The starting design was an antibody Fv modelled against a RING-type E3 ubiquitin transferase from Selaginella moellendorffii, with its heavy chain on a charged loop and its light chain on a largely nonpolar patch nearby. Every structure and binding outcome here was computed, and none was measured.

Target: MDSVVLPLELYSVRERGREECPICLGEFGDGQEVTVLPKCKHFYHRDCLSSWLFRQPTCPLCRCSLRHEPTELKRL

Starting design: VH: EVQLVESGGGLVQPGGSLRLSCAASGFTSTSAKIHWVRQAPGKGLEWVGWIRPDDGDTDYADSVKGRFTISADTSKNTAYLQMNSLRAEDTAVYYCARRDGPKHYWGQGTLVTVSS VL: DIQMTQSPSSLSASVGDRVTITCRASQDIIFKLAWYQQKPGKAPKLLIYSTFLLQSGVPSRFSGSGSGTDFTLTISSLQPEDFATYYCQQVLSYPYTFGQGTKVEIK

A model of the two together, with the target as the first chain:
Amino acid sequence: MDSVVLPLELYSVRERGREECPICLGEFGDGQEVTVLPKCKHFYHRDCLSSWLFRQPTCPLCRCSLRHEPTELKRL
Amino acid sequence: EVQLVESGGGLVQPGGSLRLSCAASGFTSTSAKIHWVRQAPGKGLEWVGWIRPDDGDTDYADSVKGRFTISADTSKNTAYLQMNSLRAEDTAVYYCARRDGPKHYWGQGTLVTVSS
Amino acid sequence: DIQMTQSPSSLSASVGDRVTITCRASQDIIFKLAWYQQKPGKAPKLLIYSTFLLQSGVPSRFSGSGSGTDFTLTISSLQPEDFATYYCQQVLSYPYTFGQGTKVEIK
């Protein structure tokens, strides 16, 4: 868990609109913790993305490799 | 605790109408979409449509578009499925389903039988 | 609409067996695939979302794999309570279509 610490951002409906987390399909609400991926800018609930990255070192939507993952995962 | 309870199912003739209710209780958020899903006897699951209660936005499967209307009364935490121009192929158990955070809740279902 | 095809339609297995169910989408759905379990007379229960992720309270003997168009649900050691019908569902775009179901019978 501590080896995969994702950056935190608090969701704002005013700034980002009414969107659902692509992982859990739950709506994002004001003040919820999200992570915005630096390369593709896709965003998810922080906890949902953490669970995903434990299984798969890629963006769920675009499948691009994530730089902050352990080095061996970049080959996948 | 967190519950969804459907009601209003029954026997109806082709061409008839029926209104189902989906009563929600115990949810942390009252704005999450409520989905309707149906299952014909011995068959699989079919998505029917959804409503977002706080703004009334909806969407429908093509098979029911124009005949079914989903509405909500937020003061009662209840969604409704108004079914008009019913056909035999609408015979099914109708479920409502809703997320509350990461959890996904379903009601017990209510049976609608369309038969002469 | 995106069509979902499950295989097999039914199977019989013994307690302790490894069971594999497959689901194929008619077009790329990325990882937007859910698996449900339904026991007779009961509502469906979400097992797995986003292809891999177990819903809270689901036993670890259930696992999901795949991407794109080909997906698999695996039960590593079948238990008596796993007698049920299993459905996949794509959640990429409305209408959120389901597979036709796979009935798992315990011998």

Residues are numbered sequentially along each chain, not by an antibody scheme. Heavy-chain K33 formed a salt bridge with target E20, and heavy-chain D54 and D55 paired with target R18. Heavy-chain R52 bridged to target E27 while lying against the like-charged R18. Heavy-chain R99 hydrogen-bonded to the backbone of target C24 and rested on L25.

Light-chain Y49, S50 and V91 gathered around the target's I23–L25 loop, while light-chain F31, F52 and L53 surrounded W52 on the target's helix. Light-chain D28 and I30 met target R63.

## Mutant 1

Heavy-chain D54S/light-chain F31L was disfavored by the calculation. Serine could not keep D54's salt bridge to target R18, and leucine offered less flat surface than the F31 ring had laid on target W52 and P60. The mutant could not be placed with confidence, and either loss may have been responsible.

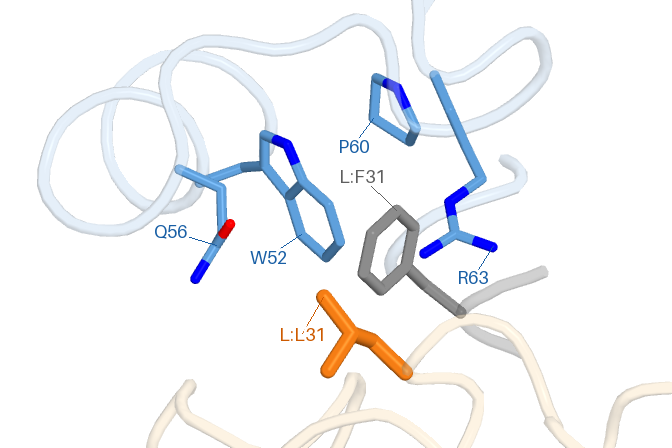
Light-chain F31L beside target W52, Q56, P60 and R63, with the old side chain gray, the new one orange and the target's residues blue. Throughout, dashed lines are the polar contacts of just the one model drawn; the discussion ignores those that don't recur across predictions.

## Mutant 2

Computed binding went down with light-chain I30Y/F52V. Tyrosine lay against target R63 as isoleucine had. In CDR-L2, F52 had covered target W52, R55 and Q56 and made a backbone hydrogen bond to R55; valine kept only the packing on W52 and R55. Light-chain F31 gained contact with target I23, but the shorter reach of valine probably cost more.

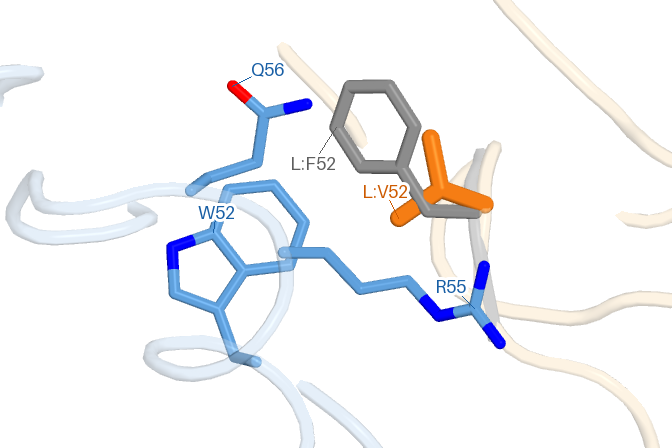
Light-chain F52V with target W52, R55 and Q56.

## Mutant 3

The calculation strongly disfavored light-chain K32W/Y49V. K32, in CDR-L1, had only grazed target P22 and L25, while the framework residue Y49 had lain across I23 and C24. No reliable pose emerged. Tryptophan may have crowded the loop, or valine may have left it uncovered.

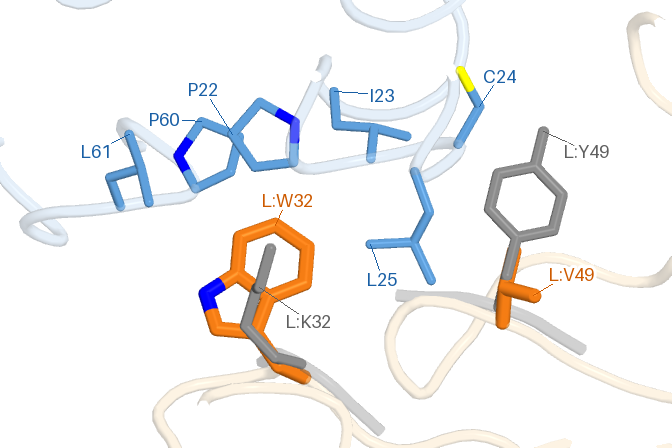
Light-chain K32W/Y49V near target P22, I23, C24, L25, P60 and L61.

## Mutant 4

With light-chain Y49S alone, computed binding went down sharply. The model no longer settled on a binding mode. Serine retained a hydroxyl but lacked the ring that had covered target I23 and C24, suggesting that this framework position needed a broad packing surface.

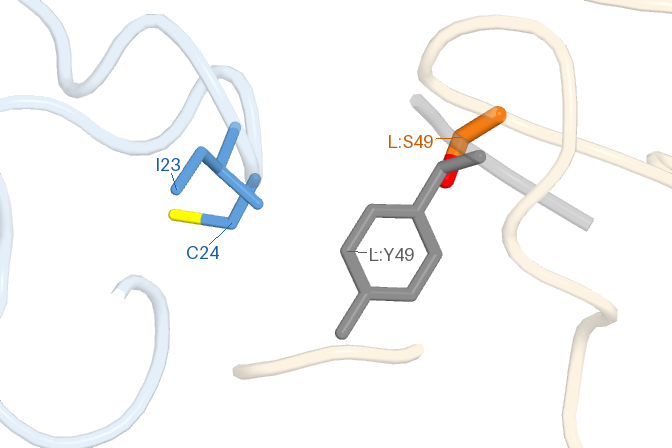
Light-chain Y49S opposite target I23 and C24.

## Mutant 5

Light-chain F31L/V91F was heavily disfavored by the calculation. The F31 ring was again taken from target W52 and P60, and a much bulkier residue replaced the CDR-L3 valine that touched target L25. Crowding there could explain the larger drop than in mutant 1, though the pose was too uncertain to show it.

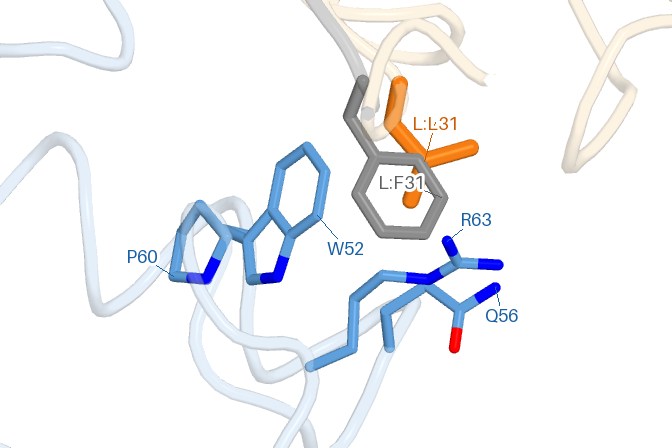
Light-chain F31L with target W52, Q56, P60 and R63.

## Mutant 6

Computed binding went far down for light-chain Y49R/S50T. Arginine put a flexible, charged group where the ring had covered target I23 and C24. Threonine could in principle keep S50's hydrogen bond to the I23 backbone, but added a methyl group. With no dependable structure, and Y49 already known to be sensitive, threonine's own effect stayed unclear.

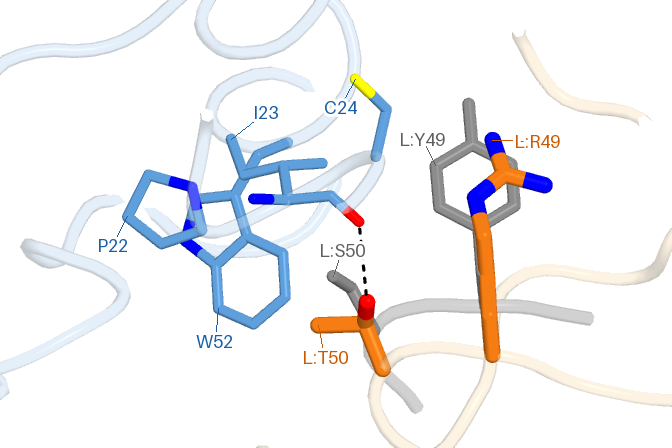
Light-chain Y49R/S50T beside target P22, I23, C24 and W52.

## Mutant 7

Heavy-chain S31L/light-chain S50D was strongly disfavored by the calculation. S31, in CDR-H1, had only brushed target E27, whereas S50 was hydrogen-bonded to the backbone of target I23. Aspartate cannot ordinarily donate such a bond and is costly to bury. That seemed the likelier cause, but the new contacts could not be read reliably.

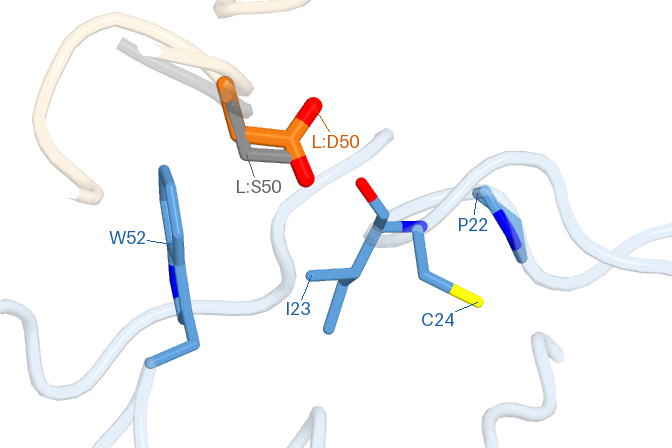
Light-chain S50D near target P22, I23, C24 and W52.

## Mutant 8

The single change light-chain F52E sent computed binding steeply down. Glutamate might have paired with target R55, yet no convincing complex formed. Phenylalanine's fit across target W52, R55 and Q56 apparently mattered more than a complementary charge.

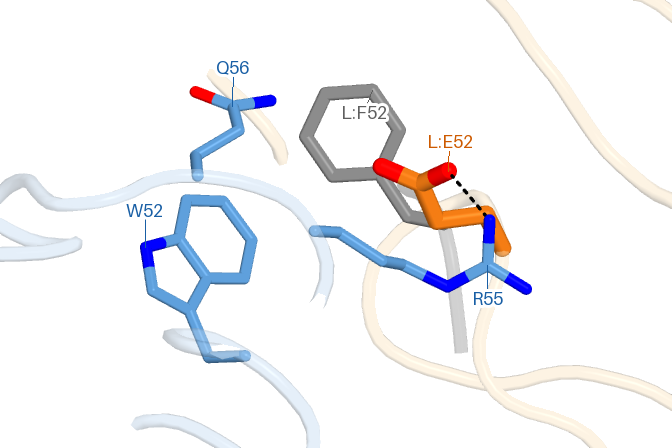
Light-chain F52E facing target W52, R55 and Q56.

## Mutant 9

For light-chain L53D/V91I, computed binding went down by a wide margin. L53, in CDR-L2, had rested on target S51 and W52, a surface that would poorly repay stripping water from a carboxylate. Isoleucine was a modest enlargement of the valine beside target L25. The placement was uncertain, and neither change was tested alone.

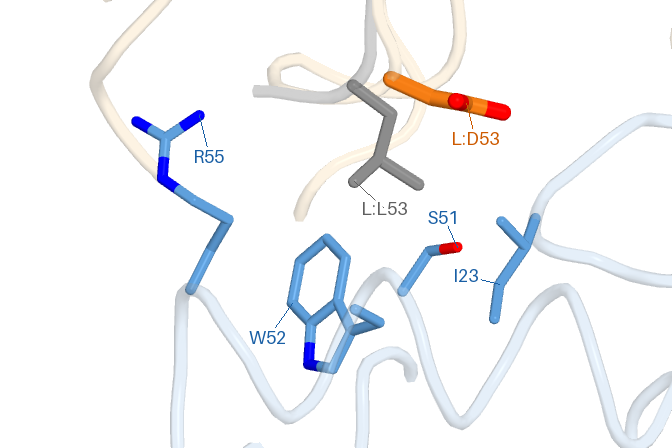
Light-chain L53D, laid onto the earlier design's pose, with target I23, S51, W52 and R55.

## Mutant 10

The calculation heavily disfavored heavy-chain D55Y/light-chain L53K. Tyrosine removed a charge partner of target R18, and lysine brought a positive charge to leucine's site on target S51 and W52. Again there was no trustworthy pose. Together with mutant 9, this suggested that the site preferred a nonpolar side chain to either charge.

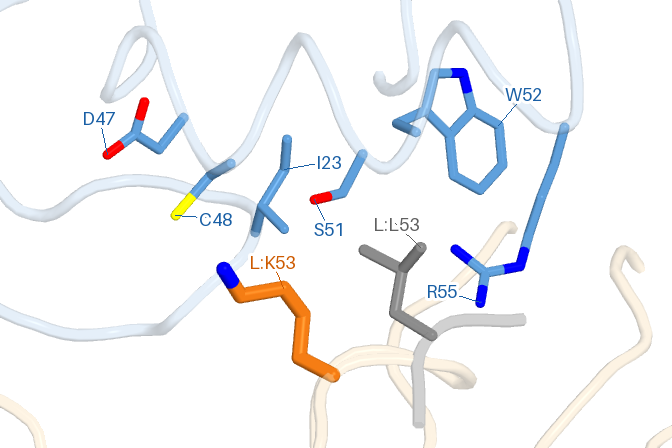
Light-chain L53K among target I23, D47, C48, S51, W52 and R55.

## Mutant 11

Heavy-chain R52D/light-chain F52Q took computed binding far down. Aspartate in CDR-H2 would relieve the repulsion with target R18, but would turn the salt bridge to E27 into a meeting of two acids. Glutamine also removed the ring from target W52, R55 and Q56. The model found no clear placement, and both changes could have contributed.

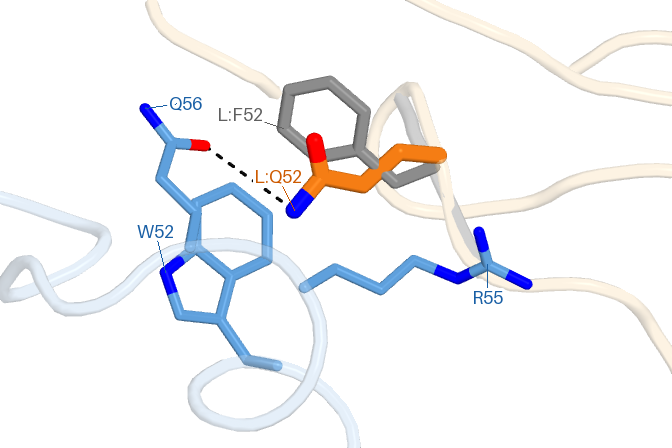
Light-chain F52Q beside target W52, R55 and Q56.

## Mutant 12

Heavy-chain S31D/light-chain F52Y was disfavored by the calculation. Aspartate put a negative charge where serine had grazed target E27. Tyrosine kept the ring that had covered target W52, R55 and Q56, adding only a hydroxyl. Charge repulsion or a poorly accommodated hydroxyl could have been the cause, but the structure was too doubtful to tell.

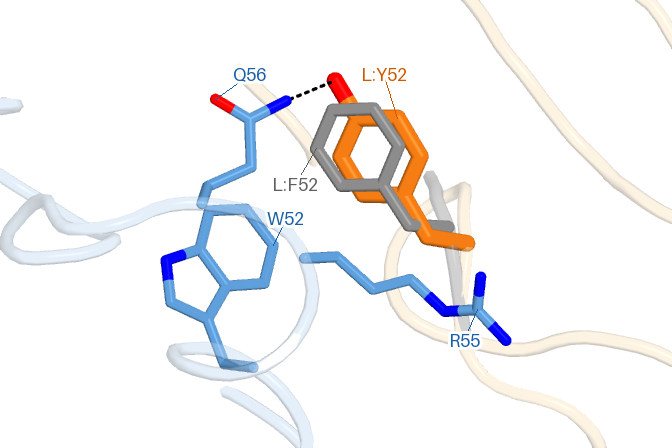
Light-chain F52Y with target W52, R55 and Q56.

## Mutant 13

Computed binding went up with heavy-chain G101H. The CDR-H3 glycine had made no lasting contact, whereas histidine lay against target C24 and H45 and hydrogen-bonded to D47. A ring that can both pack and hydrogen-bond probably suited this partly polar, previously unused surface.

Nearby, heavy-chain R99 traded packing on target L25 for G26, heavy-chain D54 settled against target R18, and heavy-chain R52 lost its close like-charge approach to R18. This became the best design so far, and later mutants carried H101.

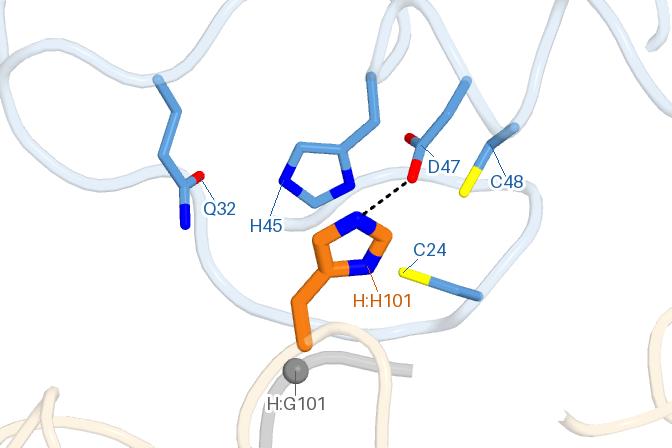
Heavy-chain G101H near target C24, Q32, H45, D47 and C48.

## Mutant 14

On that background, heavy-chain D55G/light-chain I30L was favored by the calculation. D55 by then had no steady target contact, and glycine made none either. Leucine, like isoleucine, only skimmed target R63. Heavy-chain R99 regained its packing on target L25, while heavy-chain D54 lost its packing on R18. These small shifts did not explain the gain or show which change produced it. Both were carried forward in the new best design so far.

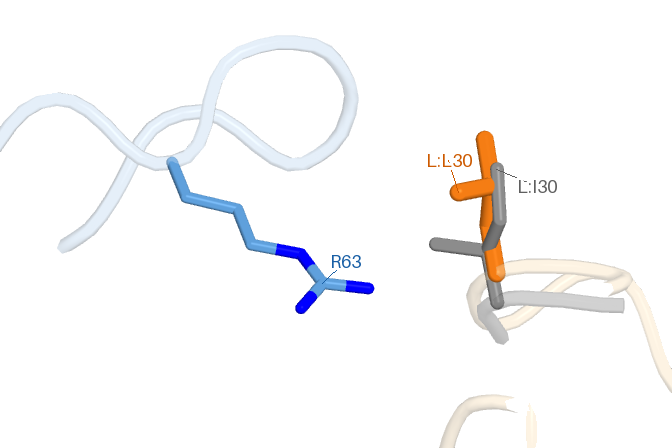
Light-chain I30L next to target R63.

## Mutant 15

Heavy-chain K33N lowered computed binding relative to the best design so far. The CDR-H1 lysine had both lain along target E20 and formed a salt bridge with it. Asparagine hydrogen-bonded to E20 and touched E27, and heavy-chain D54 again packed against target R18. These neutral contacts apparently could not replace the charge pair.

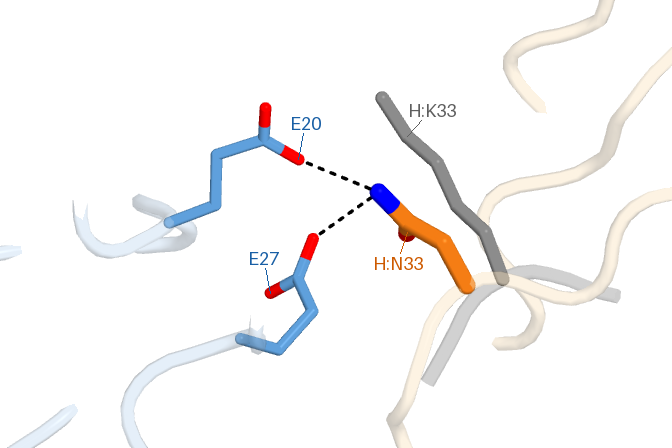
Heavy-chain K33N with target E20 and E27.

## Mutant 16

The calculation strongly disfavored heavy-chain S31Q/light-chain L53R. S31 had been only at the fringe of target R18 and E27, while L53 still sat on target S51 and W52. The complex was poorly defined. Arginine followed the pattern of aspartate and lysine at this nonpolar contact, although each had come with a second change.

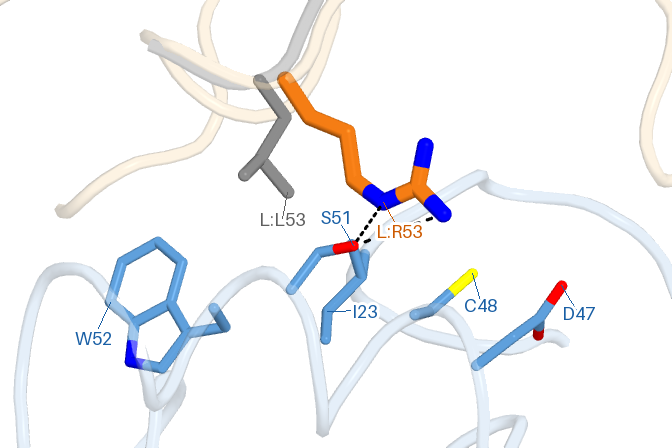
Light-chain L53R near target I23, D47, C48, S51 and W52.

## Mutant 17

With light-chain F52Q on its own, computed binding went down. Glutamine kept the backbone hydrogen bond to target R55 and still lay against that residue, but lost phenylalanine's contacts with W52 and Q56. Heavy-chain R99 also lost its packing on target C24. Since the hydrogen bond survived, the ring's wider coverage was probably what was missed.

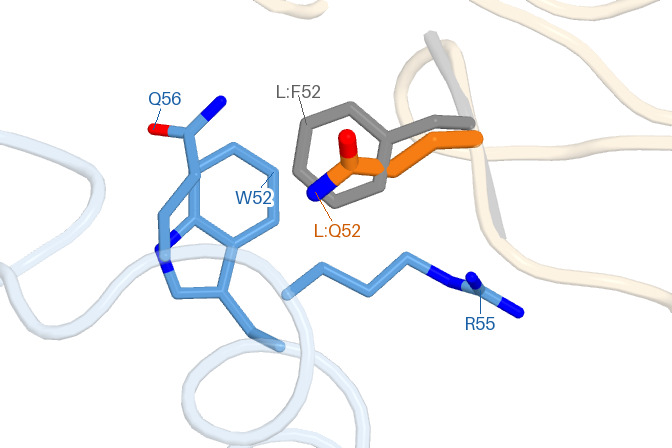
Light-chain F52Q against target W52, R55 and Q56.

## The final design

The best design overall was mutant 14, carrying heavy-chain D55G/G101H and light-chain I30L. Its computed binding was far above that of the start, with moderate confidence in the modelled interface. In that model, heavy-chain H101 hydrogen-bonded to both target H45 and D47, and light-chain K32 to the backbone of target P22.

Final design: VH: EVQLVESGGGLVQPGGSLRLSCAASGFTSTSAKIHWVRQAPGKGLEWVGWIRPDGGDTDYADSVKGRFTISADTSKNTAYLQMNSLRAEDTAVYYCARRDHPKHYWGQGTLVTVSS VL: DIQMTQSPSSLSASVGDRVTITCRASQDILFKLAWYQQKPGKAPKLLIYSTFLLQSGVPSRFSGSGSGTDFTLTISSLQPEDFATYYCQQVLSYPYTFGQGTKVEIK

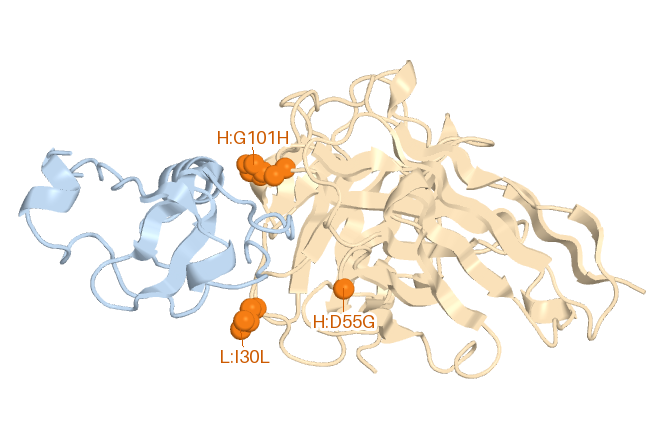
The whole final complex, with the target pale blue, the binder pale orange and the side chains that differ from the start as orange spheres.

## What this target wants

The predictions favored a largely nonpolar light-chain face over the target's I23–L25 loop and W52. The clearest needs were tyrosine at light-chain 49, covering target I23 and C24, and phenylalanine at light-chain 52, spanning target W52, R55 and Q56. Paired changes also pointed, less firmly, to keeping light-chain F31 and L53 against target W52, a small hydrogen-bonding S50 at the I23 backbone, and a compact V91 beside L25.

On the heavy chain, the predictions favored a positive charge at 33 for target E20 and a histidine at 101 reaching target C24, H45 and D47. Heavy-chain R52 and D54 kept their salt bridges to target E27 and R18, and R99 its bond to the C24 backbone, though none was tested alone. Heavy-chain D55 was dispensable in the improved design. The changes to avoid, by these calculations, were removing the light-chain rings, putting charge against the target's I23 and W52 patch, and trading the salt bridge to target E20 for a neutral hydrogen bond.